Q: A lysine flanked by two acidic residues marks this site on the ribonuclease VapC from Rhizobium.

The target is: MRVIDSSAWIEWLTKSAAGTRLQAEIPERDQCIVPTIVQLELSKWLAREKDEEAVDSFIAYTATCMVVSLDTTLARRAAEISAAHKLATADAIIYATAERHDADILTCDAHFKDLERVIYIDKKD

The starting nanobody is: QLQLQESGPGLVKPSETLSLTCTVSGGSVIERLYGWSWIRQPPGKGLEWIGHIDDKGGTSYNPSLKNRVTISVDTSKNQFSLKLSSVTAADTAVYYCARSLLEGIPSPSRGQGTLVTVSS

Modelled complex:
């Protein structure tokens, strides 16, 4: 099981150098965990950068994955993770979601770089 | 409004190459983030993804077809194309072109489809 962080989604969709390198790490859809905060972040980005069809296509793709909502227990754990690892709210929710499901995290965000469960792909060429 | 129109021969002989073109109107065939896909539906069967070309020219093909498939873009005509070589009766299907953000999942924006029959 693997969570794809918002930064990795963006690099993959834009076909950046990092996006090309992370291609081999993209899980099969039935092994992909999608926190709803990632759906929120990507929906905002795609609506701004393209259009509603792009948003709908992304949501349809993630609907074939394991979508995980932010519940009370997960929110409380994310708050602890945010404090312990100095992660922003969205990143802490993503980390807590991966932890709950015994999954790793595919990311291009350096804030995750040295944490357990993390597969970090550097954006710099 | 984006419109996609498939064109090409409706009848192809066995062992020949199936060649289809998708004309894009109301948008550009070169579009950031979006790529283009070919999909087919054999009679009485479900949809089968053929392949995809992304906005950077990278291609991805269905492994069961990859040795026979070529997808390309012609920016001068605002078109993208499918060539499927060495066809057999098993390649008889309705063929669709589509705009897609991610390979393997057809987007809502697709053509009406064109029937290609492979027969002697």
């Amino acid at each position: 099981m693997r969570v794809i962080d918002s930064s990795a989604w963006i690099e993959w969709l834009t076909k950046s150098a990092a996006g090309t390198r992370l291609q081999a790490e993209i899980p099969e859809r039935d092994q992909c965990i999608v926190p709803t905060i990632v759906q929120l972040e990507l929906s905002k980005w795609l609506a701004r950068e393209k259009d509603e069809e792009a948003v709908d296509s992304f949501i349809a793709y993630t609907a074939t994955c394991m979508v995980v909502s932010l519940d009370t227990t997960l929110a409380r754990r994310a708050a602890e993770i945010s404090a312990a690892h100095k992660l922003a709210t969205a990143d802490a929710i993503i980390y807590a979601t991966a932890e709950r499901h015994d999954a790793d995290i595919l990311t291009c965000d350096a804030h995750f770089k040295d944490l357990e469960r993390v597969i970090y792909i550097d954006k710099k060429d | 409004q984006l419109q996609l129109q498939e064109s090409g021969p409706g009848l192809v002989k066995p062992s020949e190459t199936l060649s289809l073109t998708c004309t894009v109107s109301g948008g550009s065939v070169i579009e950031r983030l979006y790529g283009w896909s070919w999909i087919r539906q054999p009679p009485g069967k479900g949809l089968e993804w053929i392949g995809h070309i992304d906005d950077k020219g990278g291609t991805s093909y269905n492994p069961s077809l990859k040795n026979r498939v070529t997808i390309s873009v012609d920016t001068s005509k605002n078109q993208f194309s499918l060539k499927l070589s060495s066809v057999t009766a098993a390649d008889t299907a309705v063929y669709y072109c589509a705009r897609s953000l991610l390979e393997g999942i057809p987007s809502p924006s697709r053509g009406q489809g064109t029937l290609v029959t492979v027969s002697s």

How do they meet?

A: Numbering runs sequentially along each chain. The binder's CDR1 loop lies against that lysine, target Lys50. CDR2 reaches target Lys15, and CDR3 covers helices bearing target Leu13, Glu53 and Tyr61. All structures and binding effects here are computed rather than measured.

Q: After the binder substitution Leu33Val, does binding go down?

A: Yes, predicted binding falls sharply. In CDR1, Leu33 rests against target Thr14, Trp45 and Lys50, whereas the mutant cannot be placed reliably. Valine is shorter and branches nearer the backbone, so it may fail to fill that space. The starting design remains the template, the best so far, on which each mutant is built.

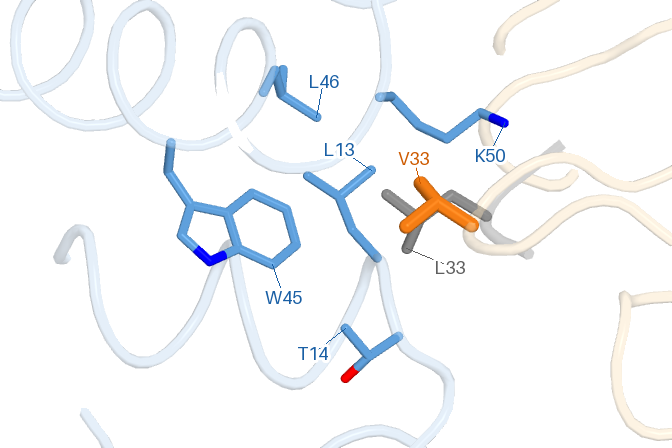
Leu33Val, with the old side chain gray, the new one orange, and target residues including Thr14, Trp45 and Lys50 blue. Dashes in these pictures mark polar contacts in a single prediction; a bond that most other predictions lack is treated as absent in the text.

Q: Asp54Ser: good idea or bad idea for binding?

A: Neither, really. Predicted binding holds steady. Both side chains touch target Lys15 from CDR2, suggesting that this contact needs no negative charge. The template keeps Asp54.

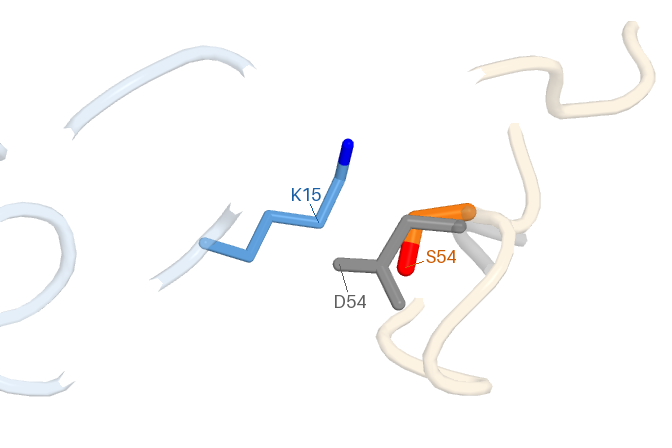
Asp54Ser beside target Lys15.

Q: Is Leu102Phe likely to make the binder stickier?

A: Yes, it is predicted to be stickier. Leu102 in CDR3 touches target Trp12, Leu13 and Tyr61. Phenylalanine keeps these and adds target Trp9, Ser57 and Phe58, although binder Leu101 loses target Leu46. A broad ring plausibly suits this aromatic patch. This mutant becomes the template.

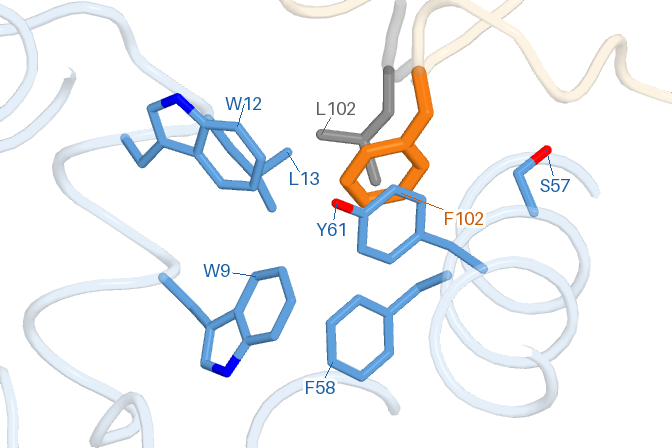
Leu102Phe among target Trp9, Trp12, Leu13, Phe58 and Tyr61.

Q: Does binding drop after Leu101Phe?

A: Yes, steeply, in the prediction. Leu101 in CDR3 sits against target Leu13, Ala54 and Ser57. Phenylalanine also reaches target Leu46 and Phe58, but binder Phe102 loses target Ser57 and Phe58, so the neighboring rings may compete for room. Among other shifts, binder Glu31 approaches the like-charged target Asp51. Leu101 stays.

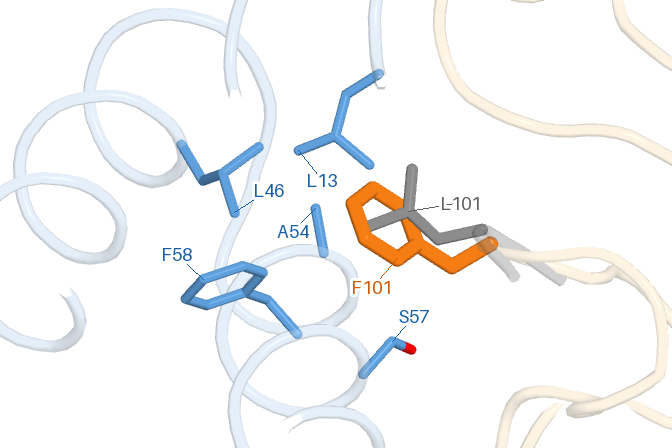
Leu101Phe with target Leu13, Leu46, Ala54, Ser57 and Phe58.

Q: Is Asp54Asn a good or a bad idea?

A: Neither, as computed binding is about the same. The neutral amide still touches target Lys15, and binder Asp55 now nestles against that lysine too. As with serine, the charge seems dispensable. The template is unchanged.

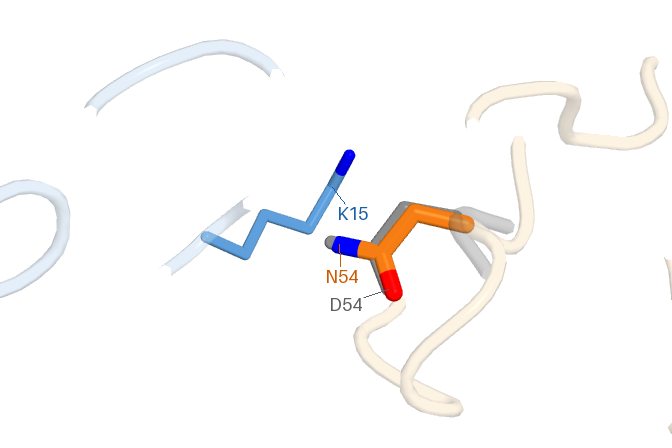
Asp54Asn beside target Lys15.

Q: Is Tyr34Val likely to tighten the grip on the target?

A: No, the expected grip is far weaker. Tyr34 in CDR1 lies across target Lys50, Asp51, Glu53 and Ala54, hydrogen bonding to Asp51 and the Ala54 backbone. Valine retains only Lys50, probably because it lacks both the ring's reach and its hydroxyl. Elsewhere, like charges draw close across the interface, and binder Asp55 loses its salt bridge to target Lys15. Tyr34 stays.

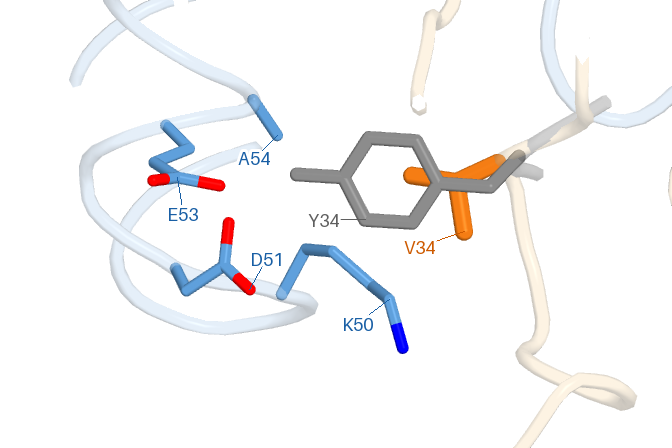
Tyr34Val with target Lys50, Asp51, Glu53 and Ala54.

Q: After Arg99Trp, does binding go down?

A: Yes, the predicted loss is large. Arg99 in CDR3 forms a salt bridge with target Glu53, which a neutral indole cannot replace. The mutant has no dependable modelled placement, so lost charge and awkward bulk are only possible causes. The template keeps arginine.

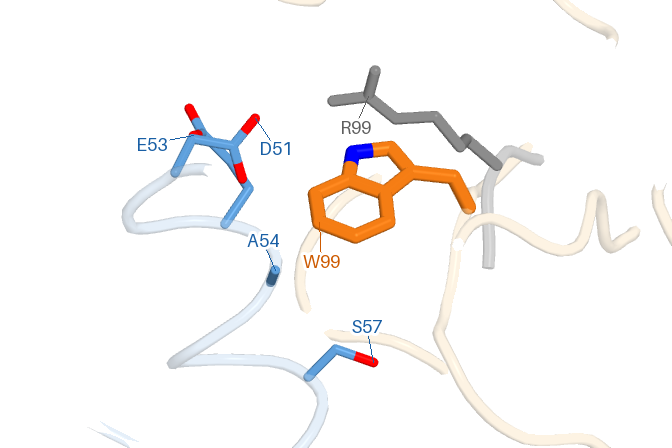
Arg99Trp near target Asp51, Glu53, Ala54 and Ser57.

Q: And Arg99Tyr, good idea or bad?

A: Bad idea; predicted binding drops a long way. Tyrosine touches target Glu53 and hydrogen bonds to it, but the salt bridge is gone. Binder Phe102 also loses target Ser57, and binder Ile105 loses target Arg29 and Tyr61. Both aromatic mutants suggest that this acidic spot prefers a flexible, positive partner. Arg99 stays.

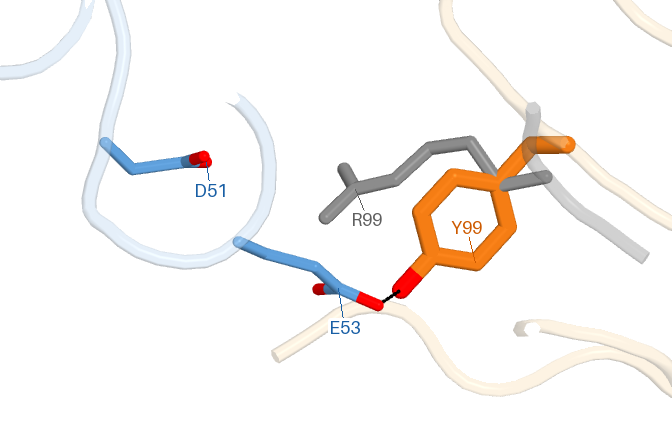
Arg99Tyr near target Asp51 and Glu53.

Q: Would Leu101Arg make the binder stickier?

A: No, it is predicted to be much less sticky. Leucine's contacts with target Leu13, Ala54 and Ser57 are largely nonpolar, and a long, charged side chain probably fits poorly there, though the mutant's arrangement is too uncertain to tell. Together with phenylalanine, this suggests limited room. Leu101 is retained.

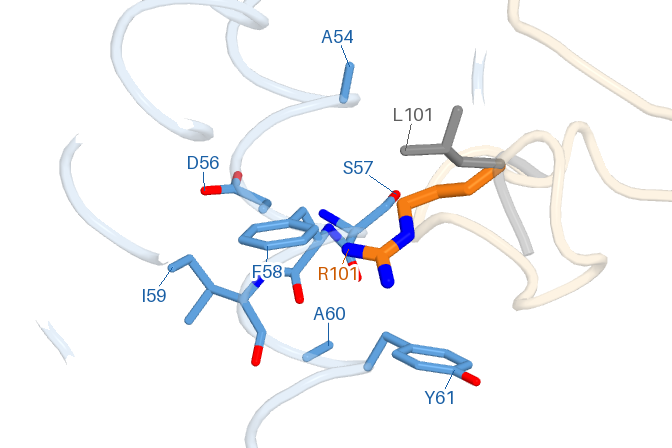
Leu101Arg laid onto the template's pose, near target Ala54, Ser57, Phe58 and Tyr61.

Q: Does binding fall with Arg32Trp?

A: No, predicted binding goes up instead. Arg32 in CDR1 makes a salt bridge to target Glu49 and a hydrogen bond to its backbone. Tryptophan gives these up to lie against target Trp45, Glu49 and Lys50, keeping the backbone hydrogen bond to Lys50. Broad packing may be worth more than those polar links, even though binder Glu31 nears target Asp51 and binder Ile105 leaves target Arg29. The template now carries Trp32 and Phe102.

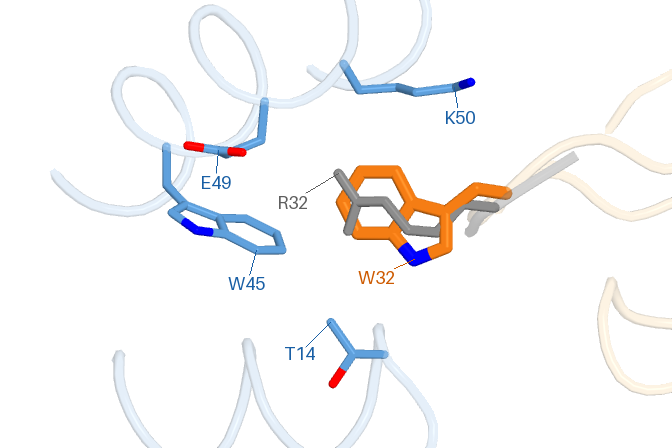
Arg32Trp with target Thr14, Trp45, Glu49 and Lys50.

Q: Going back with Phe102Leu: good idea or bad?

A: Neither; modelled binding stays about level. Leucine gives up target Trp9, Ser57 and Phe58, keeps Leu13 and Tyr61, and picks up Trp12. Meanwhile binder Leu101 gains target Phe58 and binder Ile105 regains target Arg29, which may compensate in this setting. The template keeps Phe102.

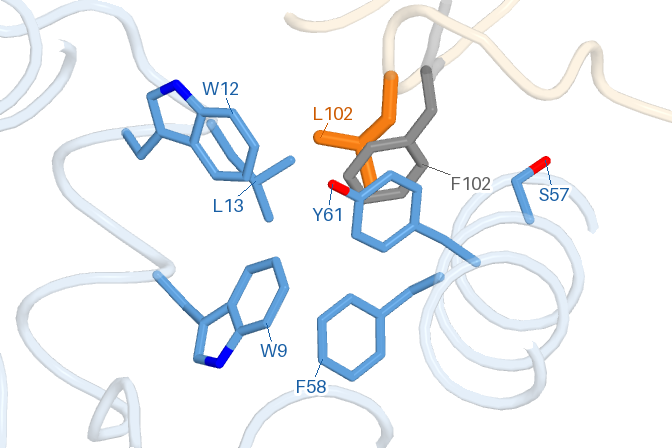
Phe102Leu among target Trp9, Trp12, Leu13, Phe58 and Tyr61.

Q: Is Asp55Ser likely to make it stickier?

A: No, predicted binding is essentially unchanged. Asp55 in CDR2 forms a salt bridge with target Lys15, whereas serine only grazes it. That charge pair seems to add little, perhaps because water competes for both partners. Asp55 stays.

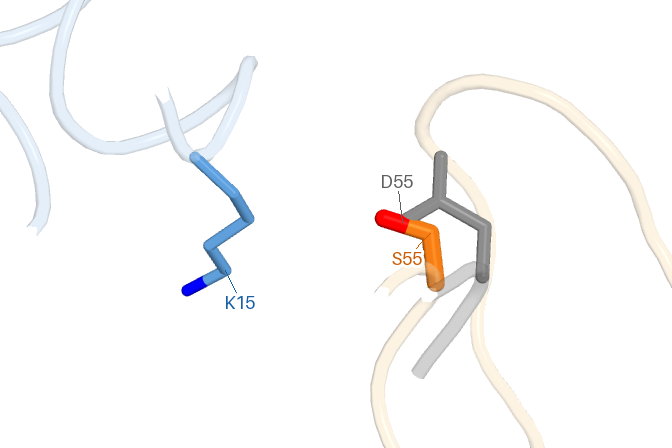
Asp55Ser beside target Lys15.

Q: After Trp32Asn, does binding go down?

A: Yes, it is predicted to weaken. Asparagine preserves the backbone hydrogen bond to target Lys50 but loses the ring's packing against target Trp45, Glu49 and Lys50. This supports the idea that tryptophan's broad face supplies its advantage. Trp32 stays.

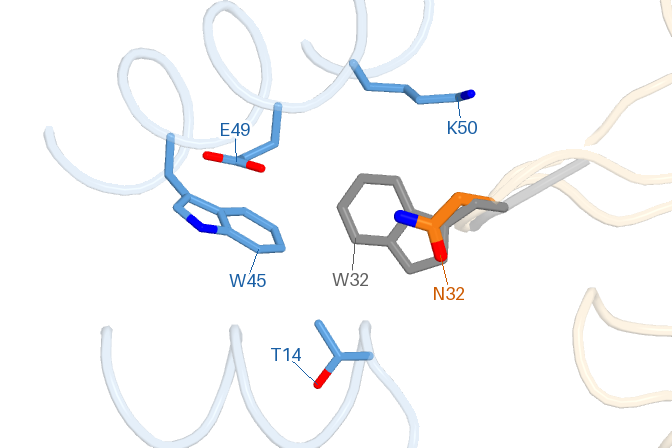
Trp32Asn with target Thr14, Trp45, Glu49 and Lys50.

Q: Ile105Phe: good or bad for binding?

A: Good; predicted affinity rises. In the template, Ile105 of CDR3 touches only target Tyr61. Phenylalanine also reaches target Arg29, Ala60 and Thr64, and covering more of this surface apparently outweighs binder Phe102 losing target Ser57. Phe105 joins the template.

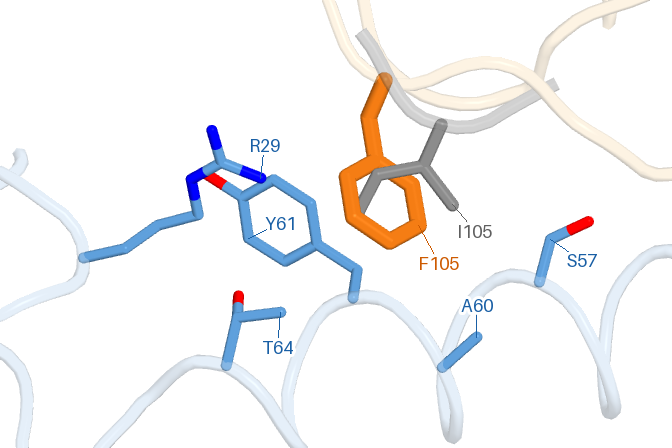
Ile105Phe with target Arg29, Ala60, Tyr61 and Thr64.

Q: On this template, is Phe102Leu likely to be stickier?

A: No, it is expected to be less sticky. Leucine holds target Trp12, Leu13 and Tyr61 but loses Trp9 and Phe58. Binder Leu101 gains target Leu46, Phe58 and a backbone hydrogen bond to Ser57, yet binder Phe105 loses target Ala60 and Tyr61. Since the same substitution is about neutral alongside Ile105, Phe102 may help seat the Phe105 ring. Phe102 stays.

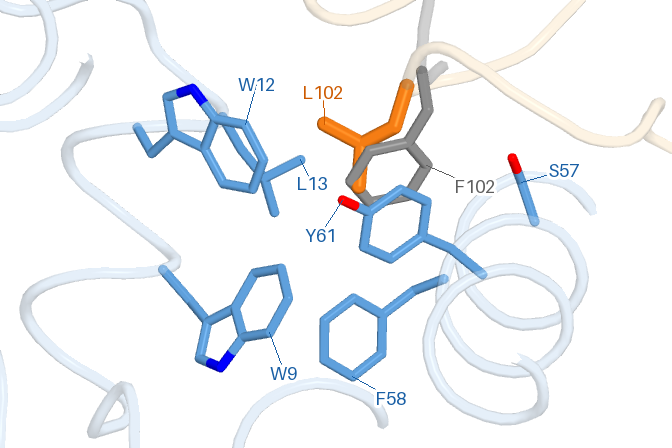
Phe102Leu with target Trp9, Trp12, Leu13, Ser57, Phe58 and Tyr61.

Q: Which design ranks highest overall?

A: The one combining Arg32Trp, Leu102Phe and Ile105Phe. Its predicted binding is far better than that of the start, and its interface is modelled with confidence.

Its sequence is: QLQLQESGPGLVKPSETLSLTCTVSGGSVIEWLYGWSWIRQPPGKGLEWIGHIDDKGGTSYNPSLKNRVTISVDTSKNQFSLKLSSVTAADTAVYYCARSLFEGFPSPSRGQGTLVTVSS

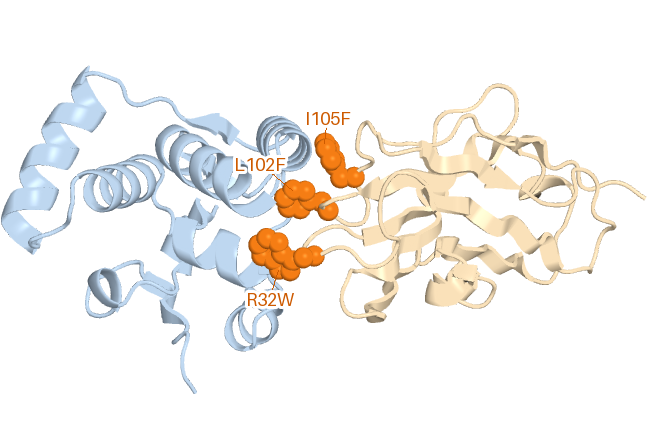
The final complex, with the target pale blue, the binder pale orange, and binder Trp32, Phe102 and Phe105 as orange spheres.

Q: What does this target want from a binder?

A: The predictions favor broad aromatic side chains at three binder positions: tryptophan at 32 against target Trp45, Glu49 and Lys50, phenylalanine at 102 among target Trp9, Trp12 and Phe58, and phenylalanine at 105 beside target Tyr61. The benefit at 102 depends on the rest of the binder.

They also favor keeping binder Leu33 against target Trp45, binder Leu101 against target Leu13, binder Tyr34 hydrogen bonded to target Asp51, and binder Arg99 paired with target Glu53. Binder positions 54 and 55 tolerate the small neutral replacements tried.

They argue against shrinking binder residues 32, 33 or 34, putting phenylalanine or arginine at 101, or trading the positive charge at 99 for an aromatic ring.